The target is a putative enoyl-CoA hydratase 1 from Actinomycetes, or possibly one domain of it: MPLTVHGIPEILALGGRDLGHSDWKEVTQELIDAYAHVSGDHQWIHTDVARAADGPYGRTIAHGYMVLSWGIPMFGELLQVTGVGRALNYGTNRVRYPAPVPVGNRVRLHASVGEVKEVAGGGVQMTRAFTFELEGSRKPACVAESLTHFYP

The starting design is a 79-residue minibinder: QLTAAERSRQRRERFWERFDRFWERVDEREKNGEDNEEEDEEEDEEYKELMKVFAALLQQDREEDEEGDDDDDDFFFFF

Predicted complex (target, then binder):
Amino acid sequence: MPLTVHGIPEILALGGRDLGHSDWKEVTQELIDAYAHVSGDHQWIHTDVARAADGPYGRTIAHGYMVLSWGIPMFGELLQVTGVGRALNYGTNRVRYPAPVPVGNRVRLHASVGEVKEVAGGGVQMTRAFTFELEGSRKPACVAESLTHFYP
Amino acid sequence: QLTAAERSRQRRERFWERFDRFWERVDEREKNGEDNEEEDEEEDEEYKELMKVFAALLQQDREEDEEGDDDDDDFFFFF
């Protein structure tokens, strides 16, 4: 049920909008292993199933950056932007990872739009409040301030 | 006397300090084995408040602080 906006003026009008929650997504060992391969982060807490079973979490856990990266497709479930030439990940400000995300658990994104302002080149910068909820947990998997640019 | 930009930065800094301290307290209670429904409910309400502040923190400041809304509007309106 994404909100749809068209063009820079409608993006500018989004400031303060709570966009709701994405669907839940399951963290699988296959996804963790793929991220470890792509990122080069093969620490045993992510990839060594037998050792992790005896570890502090009882199973492997997702990389925090993998969870943050899911914000891209999950945000797309909440907001569809048309009428622009390109969108760029400009950056993040503060990010925290309060809870580890064990394999088999599910996460979803809650997002709201913060400040939207004009930038050079006729574009806009959108700040986004990202909270990745961990199913069955009082702690979020990740909380982040995200910055995206849109250009005509 | 703080500018609007400095007030915004201070609010963000205070939010992240509160966020970090909140989870440190939660973690400490879990480590000590203190887990009851009344404390969980209080923590849940504090967390909800904290996340509302997070969402508001990142908005453009649409409110005109220059107007002094609380002082003038409250007196006039309640008469």

The site is a face of beta strands with adjoining loops. Target A129, V143, P98 and P140 offer nonpolar surface, bordered by basic R94, R96, R138 and K139 and acidic E115 and E145. The binder covers it with two helices, the first presenting W16, F19 and W23, the second Y47, F54 and L58. All structures and outcomes here are computed predictions, with no experimental measurement behind them. Each trial makes substitutions in the working design, the best binder up to that point.

## Trial 1: position 20

Think of D to Q at position 20 as a predicted downgrade to binding. D20 forms a salt bridge with target R96, whereas neutral glutamine finds no lasting partner. Binder F19 also loses contact with R96, suggesting that the carboxylate holds the arginine against the ring. D20 stays.

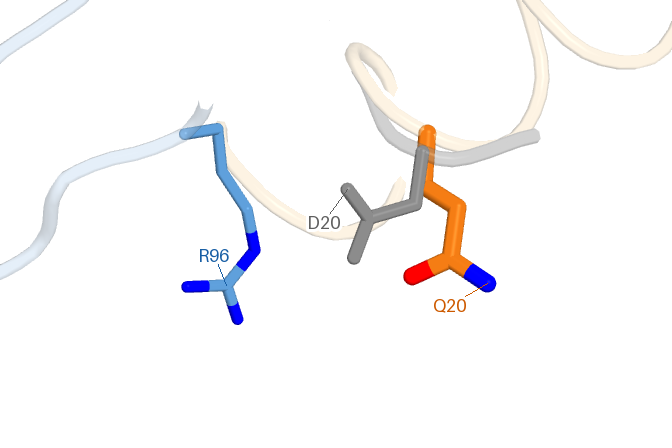
D to Q at position 20 beside target R96, with the old side chain in gray, the new one in orange and the target in blue. In every panel, a dashed line is a polar contact in that particular model; only those that persist from model to model count as bonds in the text.

## Trial 2: position 40

After D to F at position 40, the modelled interface is plausibly as stable as before. D40 meets target R138 through packing, a salt bridge and a backbone hydrogen bond, and phenylalanine keeps only the packing. Binder E43 and D44 also pair with R138, which may make this charge dispensable. The substitution is not adopted.

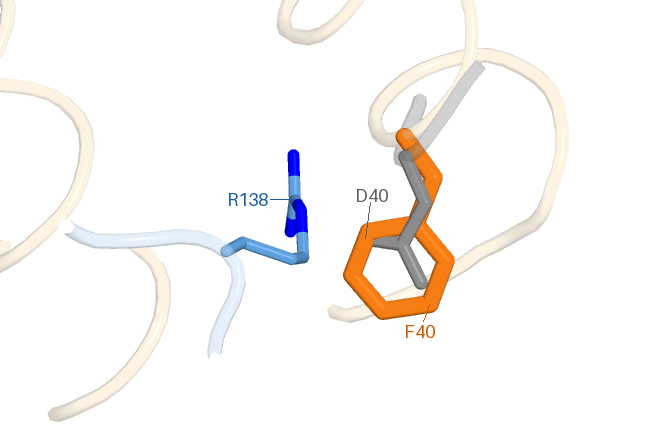
D to F at position 40 beside target R138.

## Trial 3: positions 19, 55 and 60

The binder bearing F to R at position 19, A to S at position 55 and Q to N at position 60 is predicted to engage the target far less tightly than the working design does. No reliable bound structure emerges. F19 normally lies against target R96, P98 and V143, where arginine would bring positive charge to a nonpolar patch beside another arginine. That is a likely cause, though the other substitutions may contribute. All are dropped.

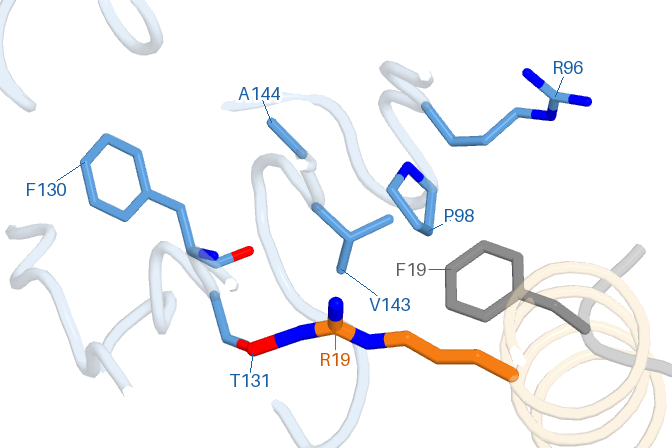
F to R at position 19, with target residues including R96, P98 and V143.

## Trial 4: position 23

If the binder is given W to F at position 23, it is expected to bind better. The smaller ring keeps tryptophan's contacts with target P98, K139 and P140 and gives up R138, while binder V26 now reaches K139. Phenylalanine may let the first helix settle closer to this loop. F23 joins the working design.

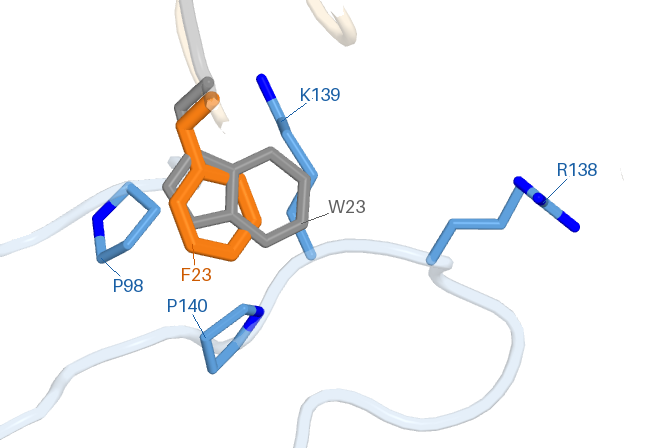
W to F at position 23 among target P98, R138, K139 and P140.

## Trial 5: positions 40, 54 and 58

Think of D to E at position 40, F to E at position 54 and L to F at position 58 as a large predicted downgrade. E40 preserves the contacts with target R138. E54, however, trades packing against target A129, V143 and E145 for a negative charge near E145. F58 loses the backbone hydrogen bond to target E115, and binder W16 loses its hold on E145. Repulsion and poorer packing may both matter, and the set is discarded.

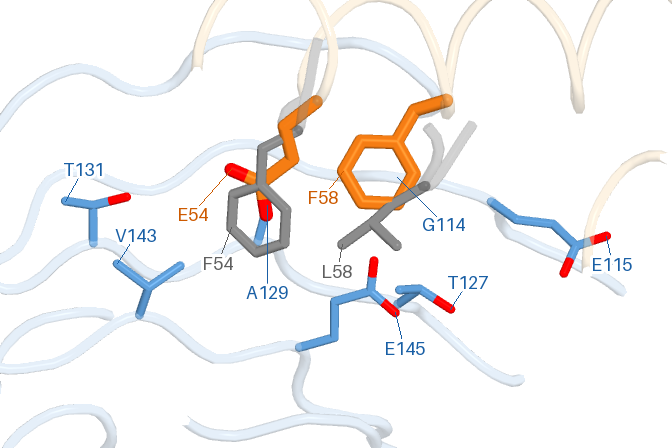
L to F at position 58 and F to E at position 54, near target E115, A129, V143 and E145.

## Trial 6: positions 43, 55 and 57

After E to D at position 43, A to P at position 55 and L to V at position 57, the modelled interface is plausibly more stable. Proline rests against target S112 and A129, where alanine only grazes S112. D43 gives up a salt bridge to target R138, V57 loses a faint contact with target E145, and binder V26 leaves target K139. The added packing is the most visible gain, although proline can strain a helix and is not tested alone. All three carry forward.

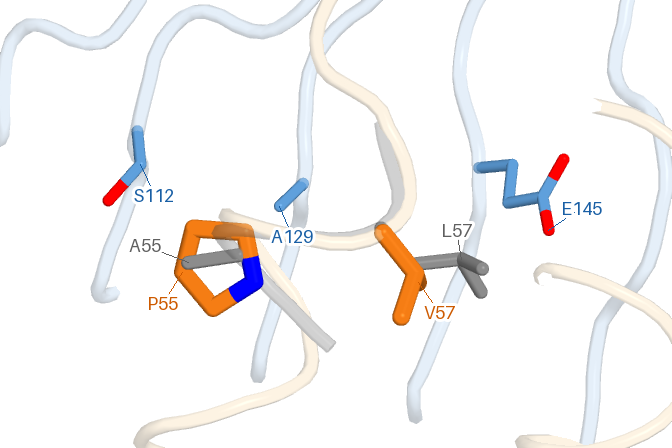
A to P at position 55 and L to V at position 57, with target S112, A129 and E145.

## Trial 7: positions 5, 40 and 61

The binder bearing A to E at position 5, D to A at position 40 and D to T at position 61 is predicted to engage the target about as tightly as the working design does. Positions 5 and 61 have no persistent contact before or after. A40 keeps the backbone hydrogen bond to target R138, and the lost packing appears to cost little. The working design is unchanged.

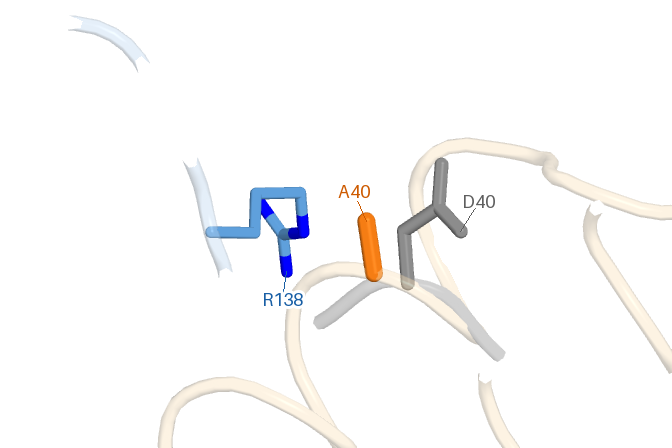
D to A at position 40 beside target R138.

## Trial 8: positions 40, 54 and 58

Given D to E at position 40, F to I at position 54 and L to F at position 58, the binder is expected to bind far worse. F54 spreads across target A129, V143, A144 and E145, but isoleucine only brushes S112, A129 and T131, suggesting that hydrophobicity alone is insufficient. F58 loses target T127, binder P55 loses target A129, and E40 lacks the backbone hydrogen bond to target R138. None is kept.

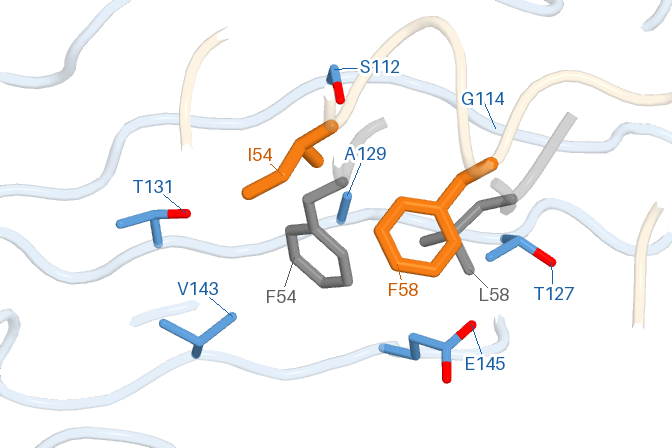
L to F at position 58 and F to I at position 54, near target T127, A129, V143 and E145.

## Trial 9: positions 27, 30 and 58

Think of D to N at position 27, E to Q at position 30 and L to F at position 58 as a large downgrade to predicted binding. At 27 and 30, salt bridges to target K139 become hydrogen bonds. F58 retains leucine's contacts, yet target E145 loses its hydrogen bond from binder W16 and its packing with binder F54. Weaker charge attraction and displacement by the larger ring are both plausible. The set is dropped.

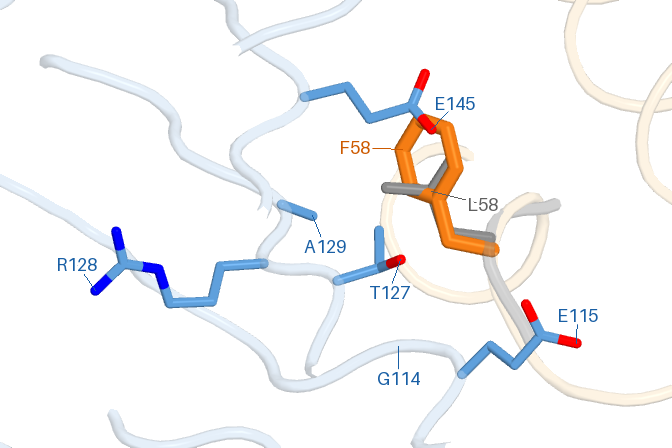
L to F at position 58, near target E115, T127, A129 and E145.

## Trial 10: positions 44, 58 and 59

After D to T at position 44, L to F at position 58 and Q to E at position 59, the modelled interface is plausibly far less stable. T44 cannot keep the salt bridge to target R138. F58 holds leucine's contacts, but binder W16 and F54 suffer the same losses at target E145 as in trial 9, which casts suspicion on the shared ring. Binder P55 also leaves target A129. New packing, of E59 with target G16 and binder M51 with target V143, apparently cannot compensate. Nothing carries forward.

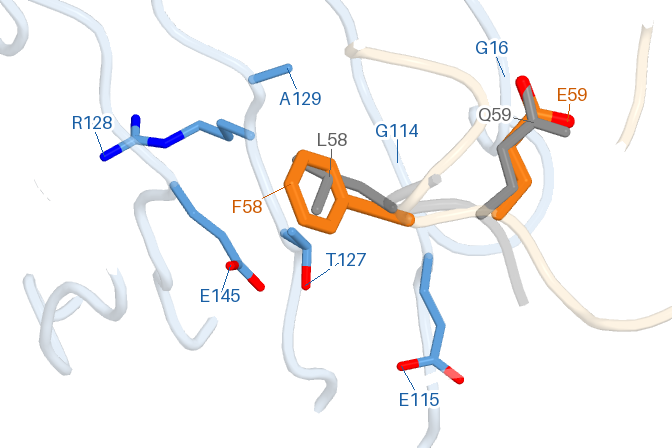
L to F at position 58 and Q to E at position 59, near target G16, E115, T127, A129 and E145.

## Trial 11: position 51

The binder bearing M to Y at position 51 is predicted to engage the target less tightly than the working design does. Methionine only skims target T131 and V143, while tyrosine hydrogen bonds to H21, H110 and E133 and lies against H110 and T131. These richer contacts do not explain the decline, though stripping water from polar groups may be costly. M51 stays.

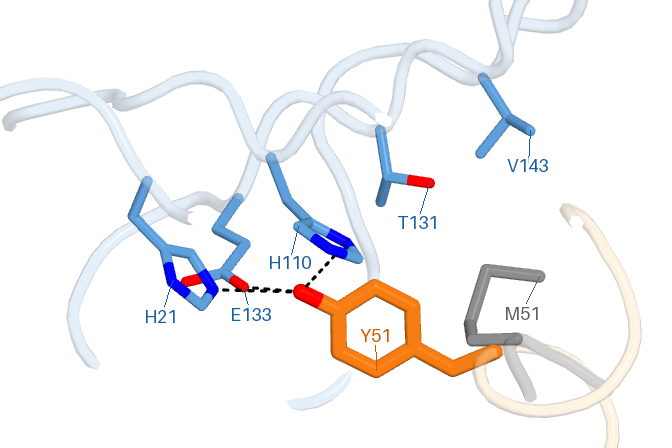
M to Y at position 51 among target H21, H110, T131, E133 and V143.

## Trial 12: positions 12, 19 and 20

If the binder is given R to M at position 12, F to V at position 19 and D to E at position 20, it is expected to bind far worse. Its placement on the target becomes uncertain. R12 has only a glancing contact with target E145, so the other two are likelier causes. Valine may be too small to span target R96, P98 and V143, and the longer glutamate may misplace the charge that pairs with R96. All are discarded.

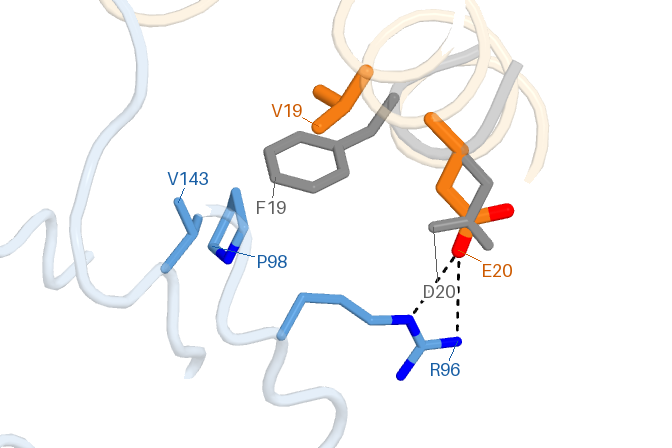
F to V at position 19 and D to E at position 20, with target R96, P98 and V143.

## Trial 13: position 45

Think of E to A at position 45 as neutral for predicted binding. Neither side chain makes sustained contact with the target, and both suit a helix. E45 remains.

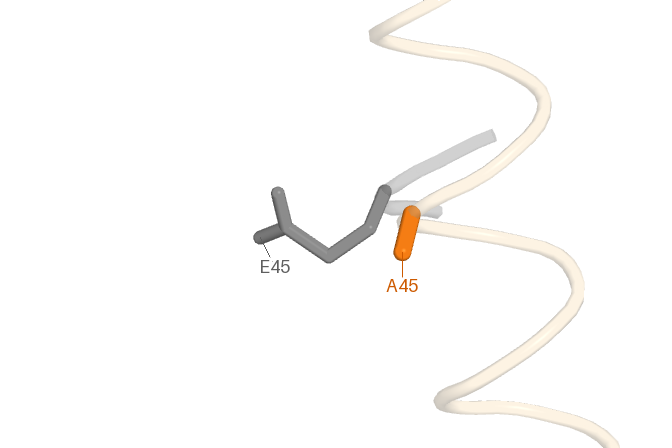
E to A at position 45, with no target residue close enough to draw.

## Trial 14: positions 40, 55 and 59

After D to E at position 40, P to R at position 55 and Q to A at position 59, the modelled interface is plausibly more stable. R55 gives up target A129 but keeps S112, adds H110 and reaches D18 for a salt bridge. That reach, perhaps with relief of proline's helix strain, may explain the gain, though it is not isolated. E40 keeps only packing with target R138, and A59 remains marginal. Binder D61 replaces Q60 against target E115, despite their shared negative charge at D61 and E115. All three substitutions enter the working design.

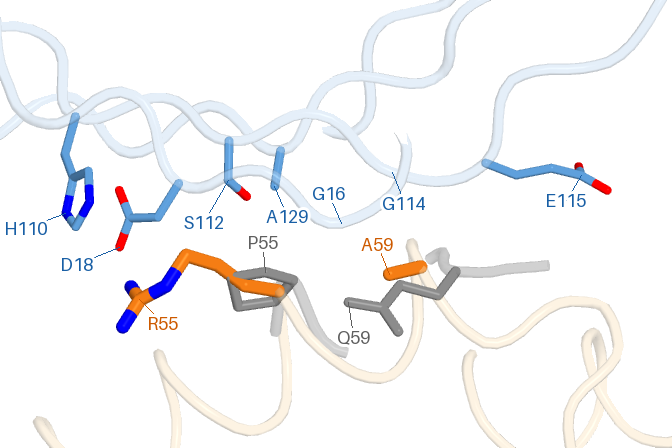
P to R at position 55 and Q to A at position 59, near target G16, D18, H110, S112 and E115.

## Trial 15: positions 35, 40 and 50

The binder bearing D to L at position 35, E to A at position 40 and L to M at position 50 is predicted to engage the target about as tightly as before. Positions 35 and 50 stay off the interface. A40 exchanges packing with target R138 for a backbone hydrogen bond, and binder M51 gains target V143, with no evident net benefit. The set is not adopted.

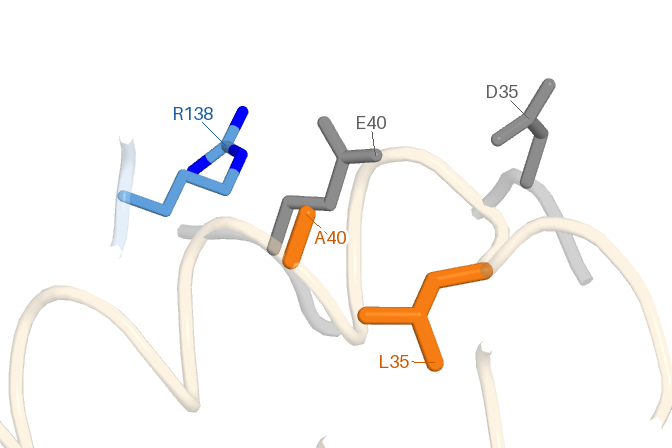
E to A at position 40 and D to L at position 35, with target R138.

## Trial 16: positions 16, 55 and 58

Given W to S at position 16, R to M at position 55 and L to M at position 58, the binder is expected to bind far worse. No dependable complex is obtained. Serine is probably too small to replace W16, which covers target R94, R96 and V143 and hydrogen bonds to E145. M55 cannot form the salt bridge to target D18, and M58 may fit differently over target T127 and A129. These effects cannot be separated, and none of the substitutions is kept.

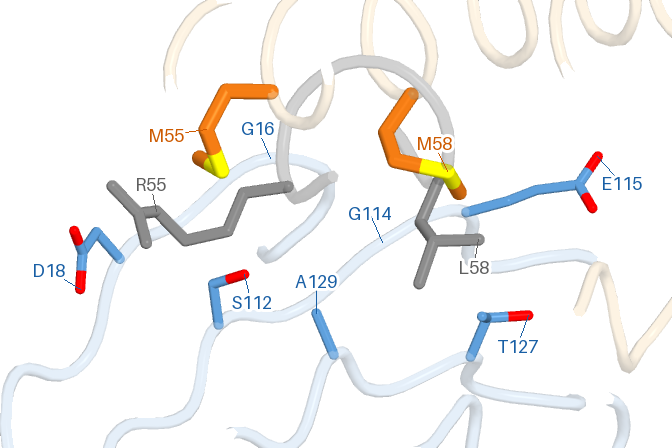
L to M at position 58 and R to M at position 55, laid onto the earlier design's pose near target D18, S112, T127 and A129.

## Trial 17: positions 40, 45 and 65

Think of E to A at positions 40 and 45, with D to S at position 65, as neutral for predicted binding. Positions 45 and 65 have no regular target partner either way. A40 largely withdraws from target R138 and binder D44 loses its salt bridge there, suggesting that this edge tolerates some loosening. The working design stands.

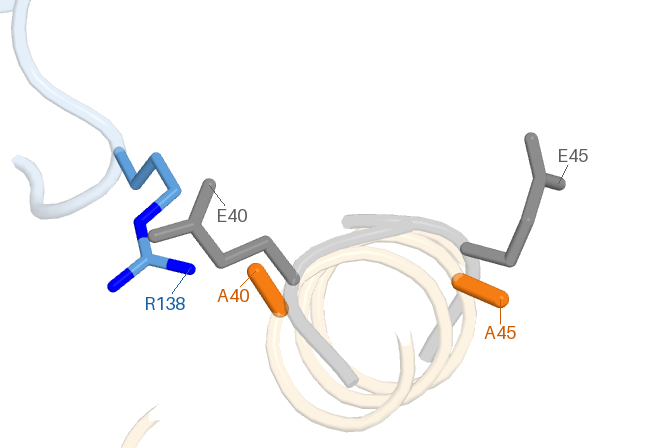
E to A at positions 40 and 45, with target R138.

## Trial 18: positions 40, 76 and 77

After E to A at position 40, F to L at position 76 and F to A at position 77, the modelled interface is plausibly as stable as before. The tail positions remain out of steady contact. A40 only grazes target R138, while binder M51 gains packing with target T131 and V143. These substitutions are left out.

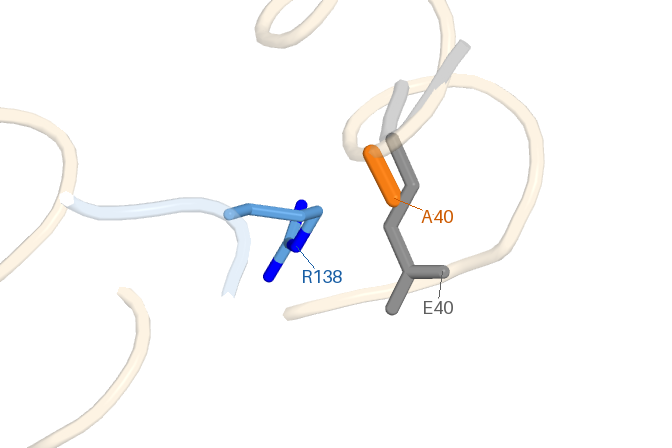
E to A at position 40 beside target R138.

## The final design

The best design is the one from trial 14: QLTAAERSRQRRERFWERFDRFFERVDEREKNGEDNEEEEEEDDEEYKELMKVFRAVLAQDREEDEEGDDDDDDFFFFF

It differs from the start at F23, E40, D43, R55, V57 and A59, and is predicted to bind far better, with a confidently modelled interface. In this model, binder D43 forms a salt bridge with target R138, and binder E13 with target R94.

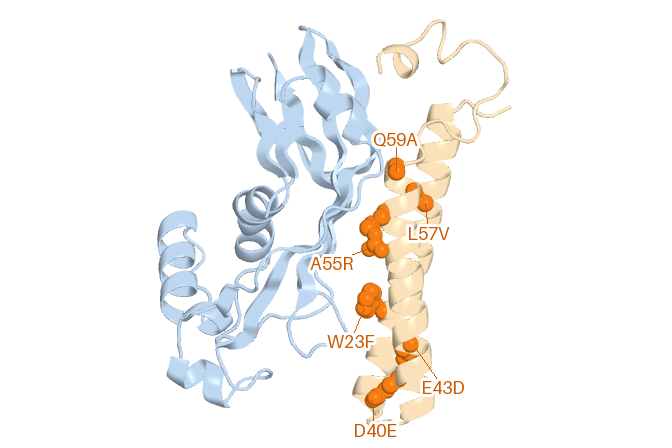
The whole final complex, with the target in pale blue, the binder in pale orange and side chains that differ from the start as orange spheres.

## What the target wants

The predictions favor a nonpolar core of binder W16, F19, F54 and L58 over the strands around target A129 and V143. Every set that alters this core fares far worse, although no such substitution is tested alone. That argues against small or charged replacements for the aromatics, isoleucine at 54 and phenylalanine at 58. At position 23, phenylalanine is favored over tryptophan against target P98 and P140.

Around the core, the predictions favor complementary charge. The clearest case is binder D20 with target R96, where a neutral amide is best avoided. Grouped substitutions also support acids at 27 and 30 for target K139, and arginine at 55 for target D18. Acids at 43 and 44 suit target R138, though neither salt bridge appears essential, and position 40 tolerates varied side chains. At 51, methionine is favored over tyrosine, even though tyrosine touches more of the target.